Student: The target is methylated-DNA--protein-cysteine methyltransferase from Bacillales: MNKTVYWTKLACDGREWLAAASPEGLCYVGASLDAFNEWKRKRLSGCEVLQDQEQMGPFTTELAEYFNGQRTTFSLPLDLRGTPFQQAVWRALCEIPYGQTRAYADIAREVGRPEAVRAAGAAIGANPIWIVVPCHRVIGKNGALTGYRGGLDLKRRLLQLEGAFVQH

The starting binder is a nanobody, numbered sequentially along its chain: QVQLVEYGGGSVQAGGYLRLSCVASGSGPSDYFMGWYRQAPGKERELVASISSRGYTTYADSVKGRFTISRDNAKNTVYLQMNSLKPEDTAVYYCAAEDGDTDEVDYWGQGTQVTVSS

Backbone model:
């Protein structure tokens, strides 16, 4: 019996987003169909993947509320698909409050690998669930914006939406 | 090259307990992030618990409070204590190891069957 993963596109904040969910929860949020297709070949092998806006309704509603400034925390179940280290990092990201930031070294330390700041950064960059797993809330030492798979202007936009202080 | 071998699988009644071990051999396993995955028939393989080289642990929600992961770096062994077992815990359990910033597990064990009957 194959699991069914639903996905849909949604228009928010002047951009088109793509979200996917398995029966266990939200497993993908991004902005590129090509990136989604590459990711699903790796992480959703053996799944039936169907586009269905109605099935994705709970997830798209909360994302729309976030972009409208009406939501600061998500209640969505998550289906984290990654290595043990990646999942530990992503769970640590979920502890960063709305409107706050952390340094990459803070995340490495929290997951028990204080010496592995570069590896933590790679795991943060591999986050498949943008927004809801808040990798945009991790910034460089001294507040500098560094690295974001969706581009630095998107990272800045998300931090500005949340009222977070950033260095330009 | 690292090799992982799981021990301790078996059959138990619901409410029972088992302790799995994963013995690692080869170069450098003390620095690895280690995990236990499981795969039930017809289901995807899922991460159950993980532990860093320094003892930081994570757990899937479905096993929190019932399962405990630990490691003994001197013996290159990772343990999974499984208490209050339920039929839905029935699966093949796999040990996994990784050393870095890749998006793949570097080493897998062959797996050990755990069966929980009601």
């Amino acid at each position: 019996m194959n699991k069914t993963v639903y996905w849909t596109k949604l228009a928010c904040d002047g951009r088109e987003w793509l979200a996917a969910a398995s029966p266990e929860g939200l497993c993908y949020v991004g902005a590129s169909l090509d990136a989604f297709n590459e990711w699903k070949r790796k992480r959703l092998s053996g799944c039936e993947v169907l586009q269905d806006q109605e099935q994705m309704g709970p997830f798209t509603t909360e994302l729309a509320e976030y972009f409208n400034g009406q939501r600061t925390t998500f209640s969505l179940p998550l289906d984290l698909r990654g290595t043990p280290f990646q999942q530990a990092v992503w769970r640590a990201l979920c502890e960063i409050p709305y409107g706050q930031t952390r340094a990459y070294a803070d995340i490495a330390r929290e997951v028990g690998r204080p010496e592995a700041v570069r590896a933590a950064g790679a795991a943060i960059g591999a986050n498949p669930i943008w927004i809801v797993v808040p990798c945009h809330r991790v910034i460089g030492k001294n507040g500098a914006l560094t690295g974001y798979r969706g581009g630095l202007d998107l990272k800045r936009r998300l931090l500005q939406l949340e009222g977070a202080f950033v260095q330009h | 090259q690292v090799q992982l071998v799981e021990y301790g699988g078996g059959s138990v009644q619901a409410g029972g307990y088992l302790r799995l071990s994963c013995v690692a051999s080869g170069s450098g396993p003390s620095d690895y992030f280690m995990g236990w995955y499981r795969q039930a028939p017809g289901k995807e393989r899922e991460l159950v618990a993980s532990i860093s080289s320094r003892g930081y642990t994570t757990y899937a929600d479905s096993v929190k409070g019932r399962f405990t992961i630990s490691r003994d770096n001197a013996k290159n062994t990772v343990y999974l204590q499984m208490n209050s077992l339920k039929p839905e815990d029935t699966a093949v359990y796999y040990c996994a190891a990784e050393d870095g910033d890749t998006d793949e597990v570097d080493y897998w064990g062959q797996g050990t069957q755990v069966t929980v009957s009601s």

Tutor: All structures and binding changes here are computed predictions, not measurements.

Student: What verdict would you give R54E, in the binder's CDR2, for binding the target?

Tutor: The starting design has no reliable pose, so R54 has no known partners. The prediction is unfavourable; binding goes down. The variant is not reliably placed either, so contacts cannot explain the drop. We keep R54.

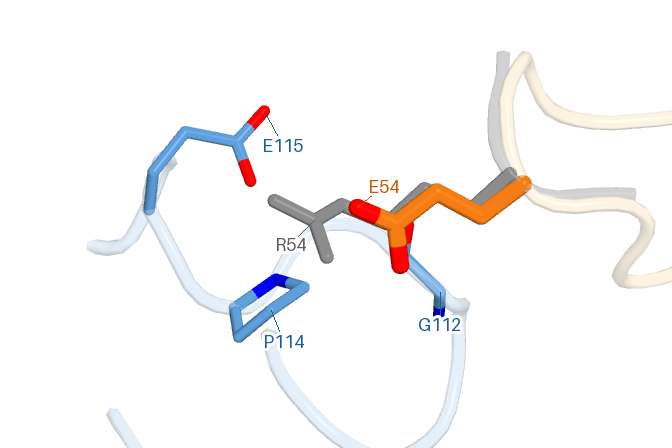
R54E near target G112, P114 and E115, with the old side chain gray, the new one orange and target residues blue. Each close-up shows one of several predicted models, with close polar atoms joined by dashes; the text goes by what most predictions agree on, which may be fewer bonds.

Student: If E98Y, in CDR3, were the only difference from the parent sequence, would binding remain the same?

Tutor: E98 also has no contacts we can trust. And no, predicted binding would decrease. Trading the acid for an aromatic ring leaves the pose uncertain and the cause unclear, so E98 stays.

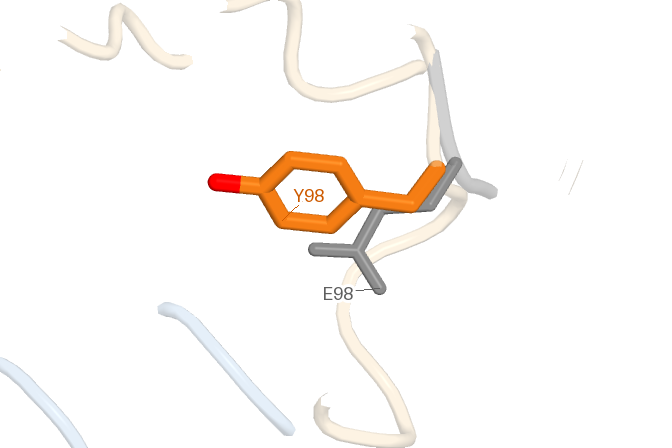
E98Y, with the old binder laid onto the new pose and no target residue close enough to draw.

Student: If E98W went in at that same unplaced glutamate, would the complex be more or less stable?

Tutor: Less stable in the model, again without a dependable pose. Both large aromatics do worse than glutamate, hinting that this position prefers something smaller or more polar. The parent sequence is unchanged.

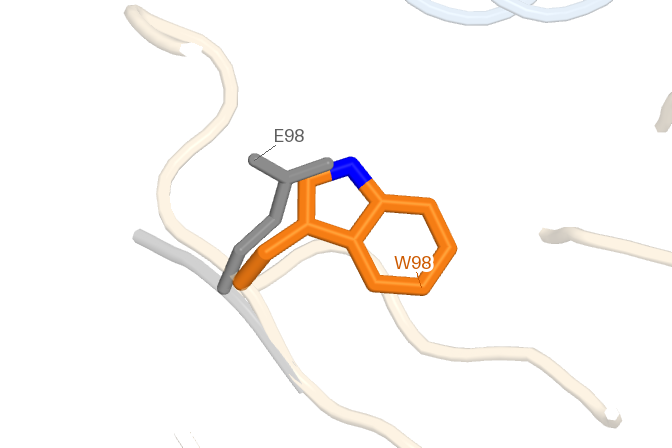
E98W, with the old binder laid onto the new pose and no target residue within drawing range.

Student: Is binding lower or higher after F33M, in CDR1?

Tutor: The partners of F33 cannot be assigned yet. Predicted binding is lower, and the placement remains uncertain. A flexible methionine may be a poor replacement for a flat, rigid ring, but no contacts confirm that. We keep F33.

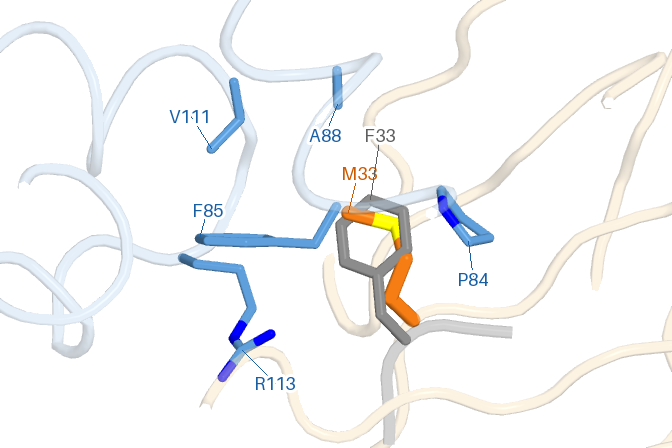
F33M with target P84, F85, A88, V111 and R113.

Student: How would you judge T102S, in CDR3?

Tutor: T102 has no established contacts either. The prediction is favourable; binding goes up, and the complex now has a credible pose. S102 only grazes target T83 and Q86, too little to explain the gain. Losing a methyl group may let the loop settle more easily. T102S joins the parent sequence.

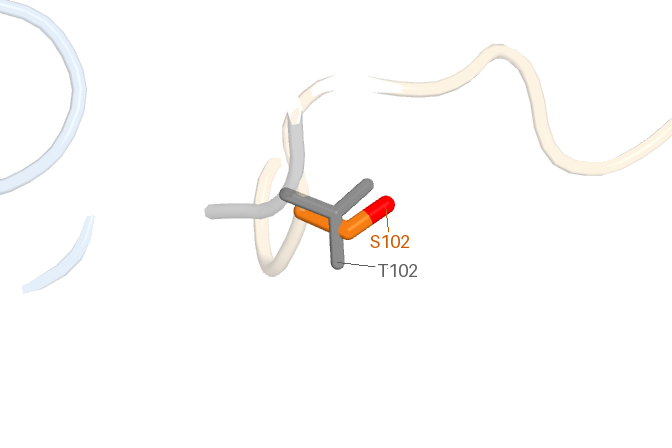
T102S, with no target residue close enough to draw.

Student: With E98D as the only difference from this new parent, would binding remain the same?

Tutor: In this pose, E98 hydrogen-bonds to target T83 and the backbone of F85, and rests against P84 and F85. No, predicted binding would increase greatly. D98 keeps both hydrogen bonds and now lies against T83 and P84. Aspartate is one methylene shorter, so it probably makes those bonds with less flexibility to give up and the loop held closer. E98D is carried forward.

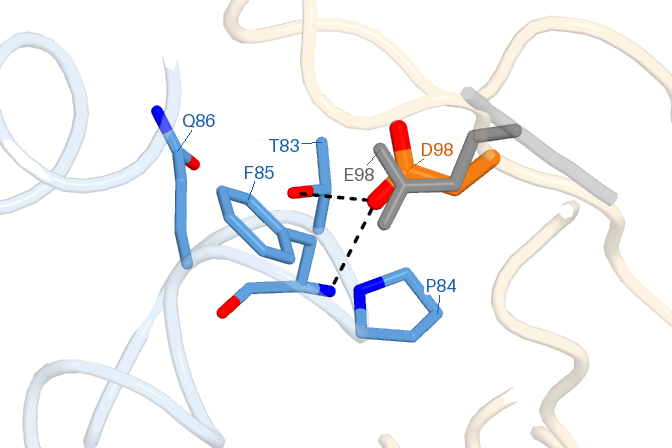
E98D with target T83, P84, F85 and Q86.

Student: If R54E went into the binder now, would the complex be more or less stable?

Tutor: Here R54 lies along target G112 and P114 and forms a salt bridge with E115. The complex is predicted to be much less stable. E54 retains only the G112 contact. Reversing the charge removes the bridge and puts an acid near another acid, which, with the lost proline packing, likely accounts for the drop. R54 stays.

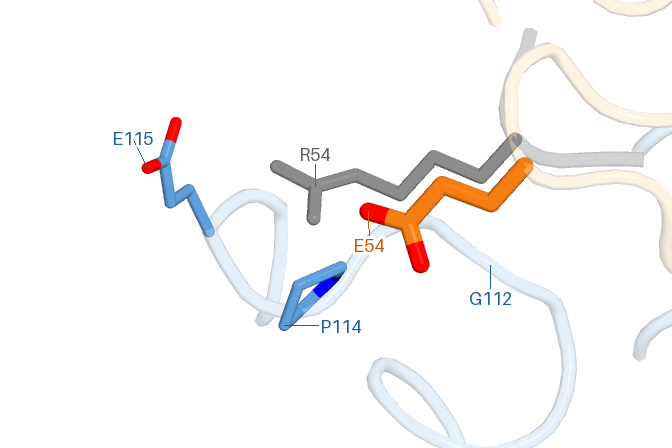
R54E with target G112, P114 and E115.

Student: Is binding lower or higher after V105F, in CDR3?

Tutor: V105 just brushes target T83 and P84. Predicted binding is much lower, and the model can no longer place the binder reliably. The ring may crowd that stretch of the target or distort CDR3. A light contact need not mean there is room to spare. We keep valine.

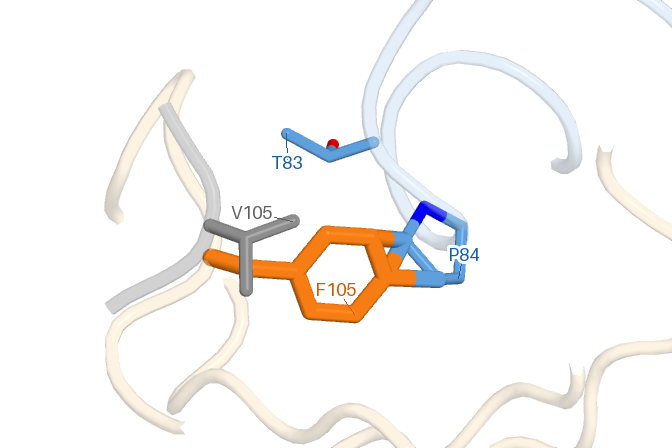
V105F with target T83 and P84.

Student: What is your verdict on G100V, also in CDR3?

Tutor: G100 makes only faint contact with target F85 and A119. The prediction is favourable; binding goes up. V100 nestles against F85, R113 and A119, although binder D98 loses its packing against T83 while keeping the hydrogen bond. Valine plausibly fills a largely nonpolar space that glycine leaves empty. G100V enters the parent sequence.

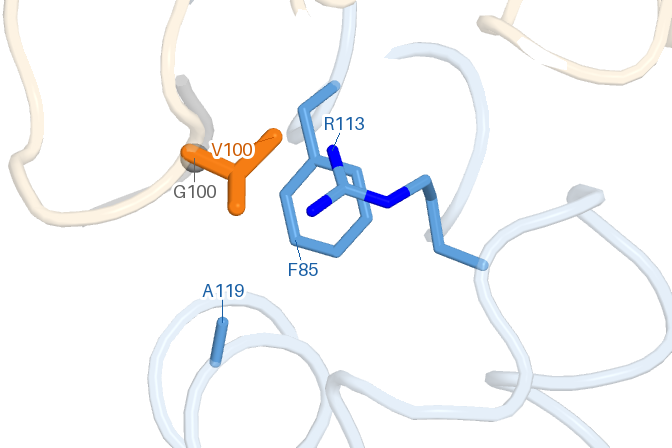
G100V with target F85, R113 and A119.

Student: If V100W were the only change, replacing the valine that sits against F85, R113 and A119, would binding remain the same?

Tutor: No, it is predicted to fall sharply. W100 keeps those partners and adds target A116. Elsewhere, binder R54 gains a salt bridge to E115, which the current parent lacks, and D98 packs against T83 again. These contacts do not explain the loss. Perhaps the space suits valine but takes tryptophan only with strain. V100 stays.

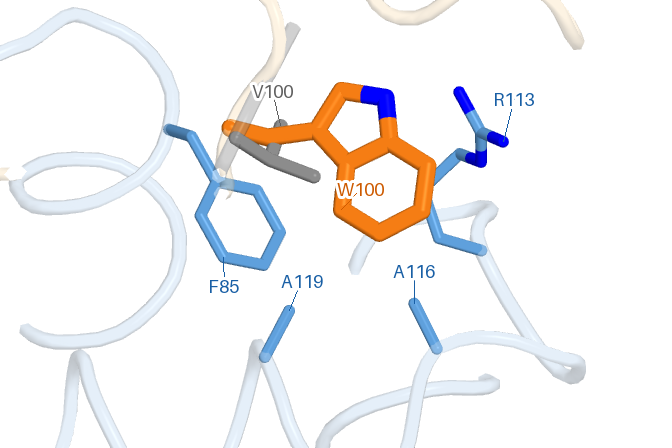
V100W with target F85, R113, A116 and A119.

Student: Would S102K make the complex more or less stable?

Tutor: S102 now only skims target T83. The complex comes out about equally stable in the model. K102 skims the same residue and finds no charged partner, so its extra length probably points toward solvent. The parent sequence keeps serine.

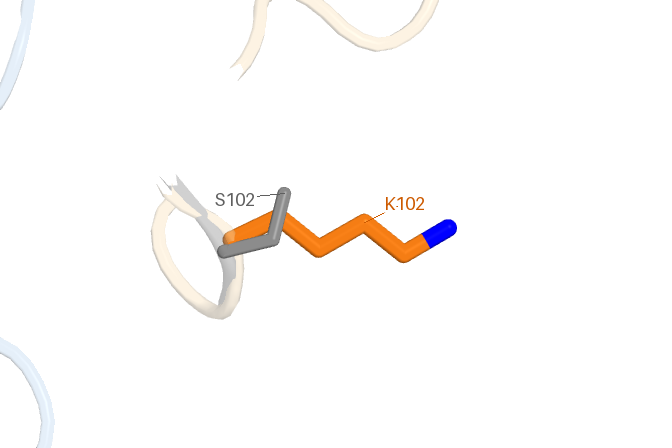
S102K, with no target residue near enough to draw.

Student: Is binding lower or higher after D31T, in CDR1?

Tutor: D31 hydrogen-bonds through its backbone to target R113. Neither; predicted binding is essentially the same. T31 is left with only a slight touch on R113, suggesting that neither that bond nor the negative charge contributes much. D31 is retained.

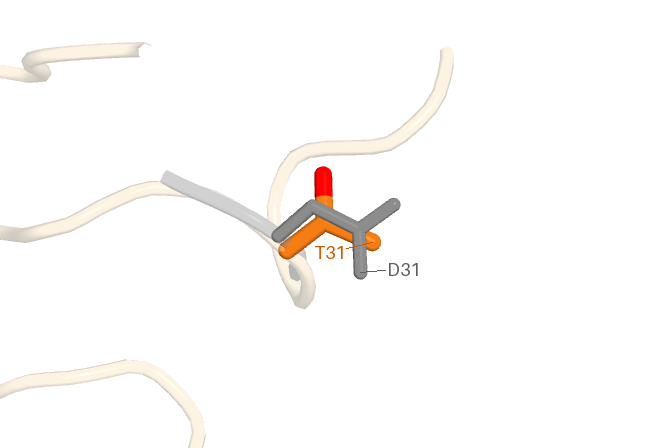
D31T, with no target residue within drawing range.

Student: What verdict would you give Y59R, in CDR2?

Tutor: Y59 is at the very edge of contact with target R91. The prediction is neutral; binding is flat. R59 is just as marginal, and the two positive charges are probably too exposed or too far apart to repel much. Y59 stays.

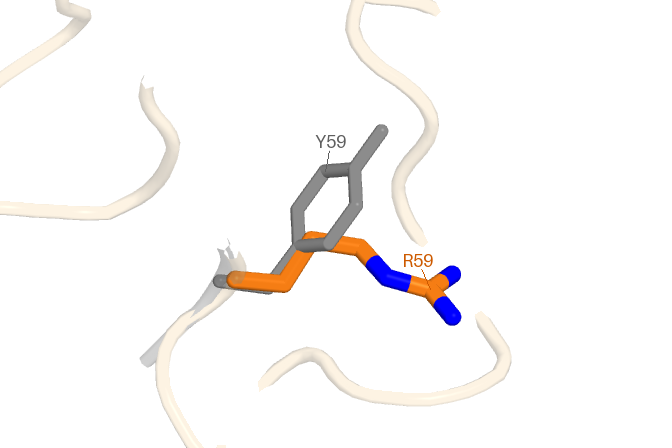
Y59R, with no target residue close enough to draw.

Student: With D98G as the only difference, would binding remain the same?

Tutor: D98 hydrogen-bonds to target T83 and the F85 backbone, and sits against P84. No, predicted binding would drop steeply, and the pose becomes unreliable. Glycine has no side chain to make those bonds and also loosens the loop, so CDR3 likely loses an anchor. We keep D98.

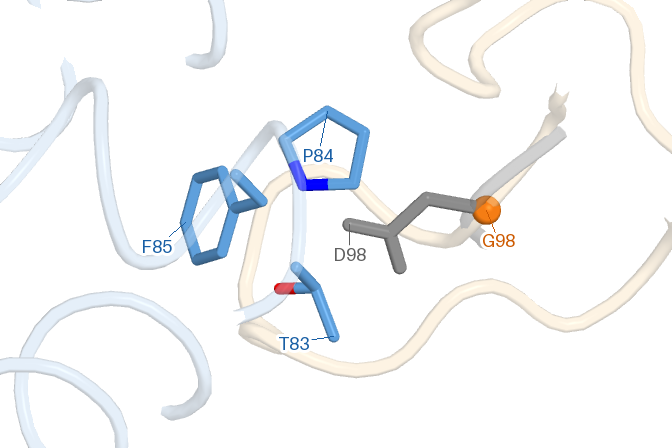
D98G with target T83, P84 and F85, the variant laid onto the earlier design's pose.

Student: If D98N replaced that aspartate, with its bonds to T83 and F85 and its contact with P84, would the complex be more or less stable?

Tutor: About equally stable, by prediction. N98 preserves both hydrogen bonds and the P84 contact, and also packs against T83. Asparagine is nearly the same shape but uncharged, which suggests that length and hydrogen bonding matter here more than charge. With no clear gain, D98 stays.

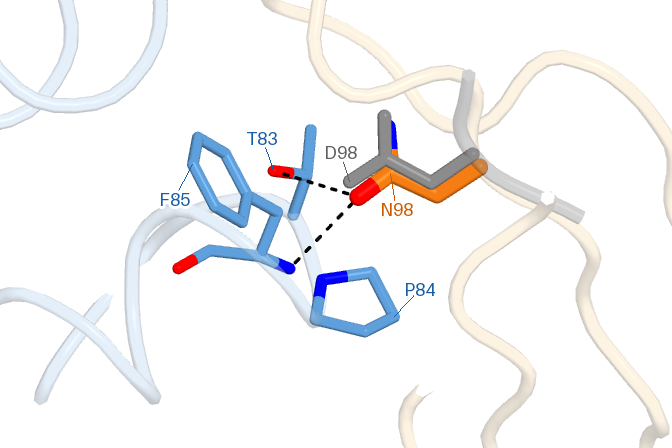
D98N with target T83, P84 and F85.

Student: Is binding lower or higher after D98Y, starting from the same contacts with T83, P84 and F85?

Tutor: Much lower in the model, with no trustworthy pose left. Tyrosine can hydrogen-bond, but its hydroxyl sits at the far end of a bulky ring and probably cannot reach the same partners without displacing the loop. That fits the earlier results with aromatics here. D98 remains.

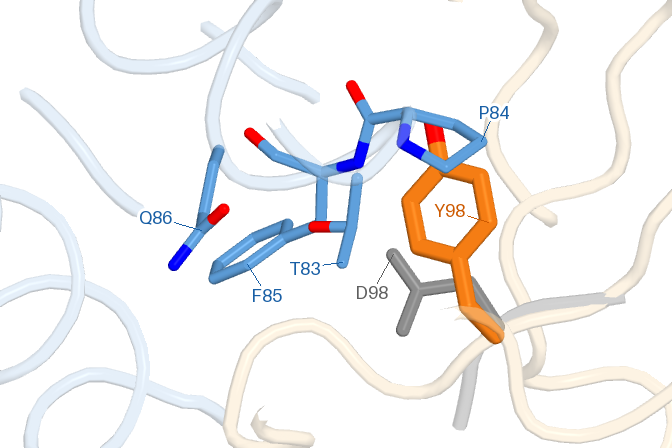
D98Y with target T83, P84, F85 and Q86, the variant laid onto the earlier design's pose.

Student: How would you judge D103E, in CDR3?

Tutor: D103 forms a salt bridge with target K42 and a backbone hydrogen bond to R43. The prediction is neutral; binding is flat. E103 keeps both. A flexible lysine can presumably meet an acid of either length, and the backbone bond does not need a particular side chain. We keep D103.

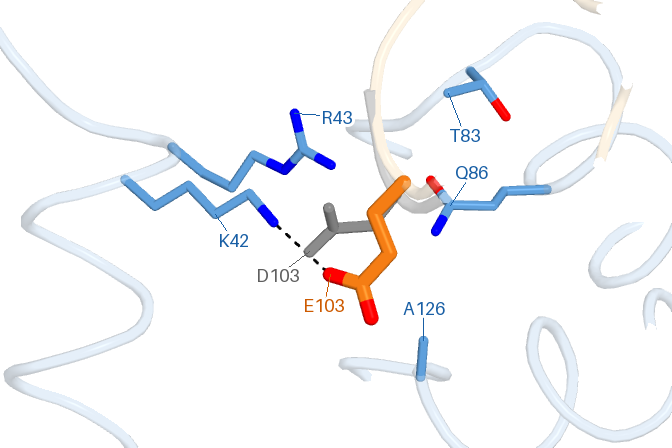
D103E with target K42, R43, T83, Q86 and A126.

Student: Which design comes out best overall?

Tutor: The one carrying E98D+G100V+T102S, which has a confidently modelled interface and is predicted to bind far better than the start: QVQLVEYGGGSVQAGGYLRLSCVASGSGPSDYFMGWYRQAPGKERELVASISSRGYTTYADSVKGRFTISRDNAKNTVYLQMNSLKPEDTAVYYCAADDVDSDEVDYWGQGTQVTVSS

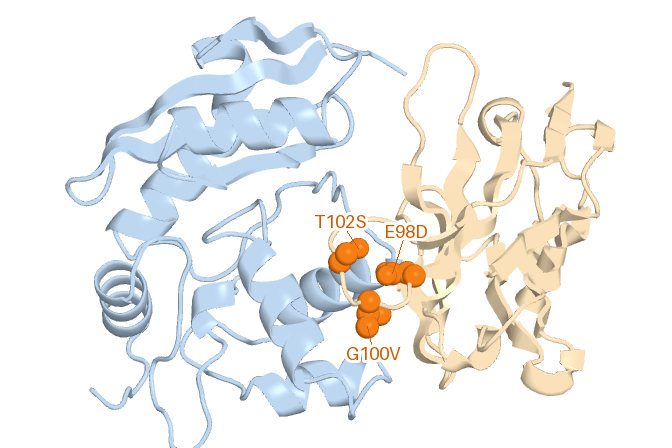
The whole final complex, with the target pale blue, the binder pale orange and side chains that differ from the start as orange spheres.

Student: So what does this target want from a binder?

Tutor: The predictions favour a binder gripping the target's T83, P84 and F85. At binder position 98 they prefer a short hydrogen-bonding side chain, aspartate or asparagine. At 100 they prefer a compact hydrophobe, valine, against target F85, R113 and A119. Serine beats threonine at 102, though lysine does about as well.

Around that centre, binder F33 lies against target P84, F85, A88 and R113, and framework residues Y37, L47 and S50 also meet P84. Binder R54 covers target G112 and P114, near the acidic E115. Binder acids pair with the target's basic residues: D101 with R118, D103 and E104 with K42, and E44 with R81. Of those acids only D103 is varied, and glutamate serves equally well. Binder positions 31 and 59 tolerate the substitutions tried.

The predictions argue against glycine, glutamate or large aromatics at 98, glycine or tryptophan at 100, phenylalanine at 105, glutamate at 54 and, less certainly, methionine at 33. In CDR3, they favour side chains that fit closely over larger ones, even when those touch more of the target.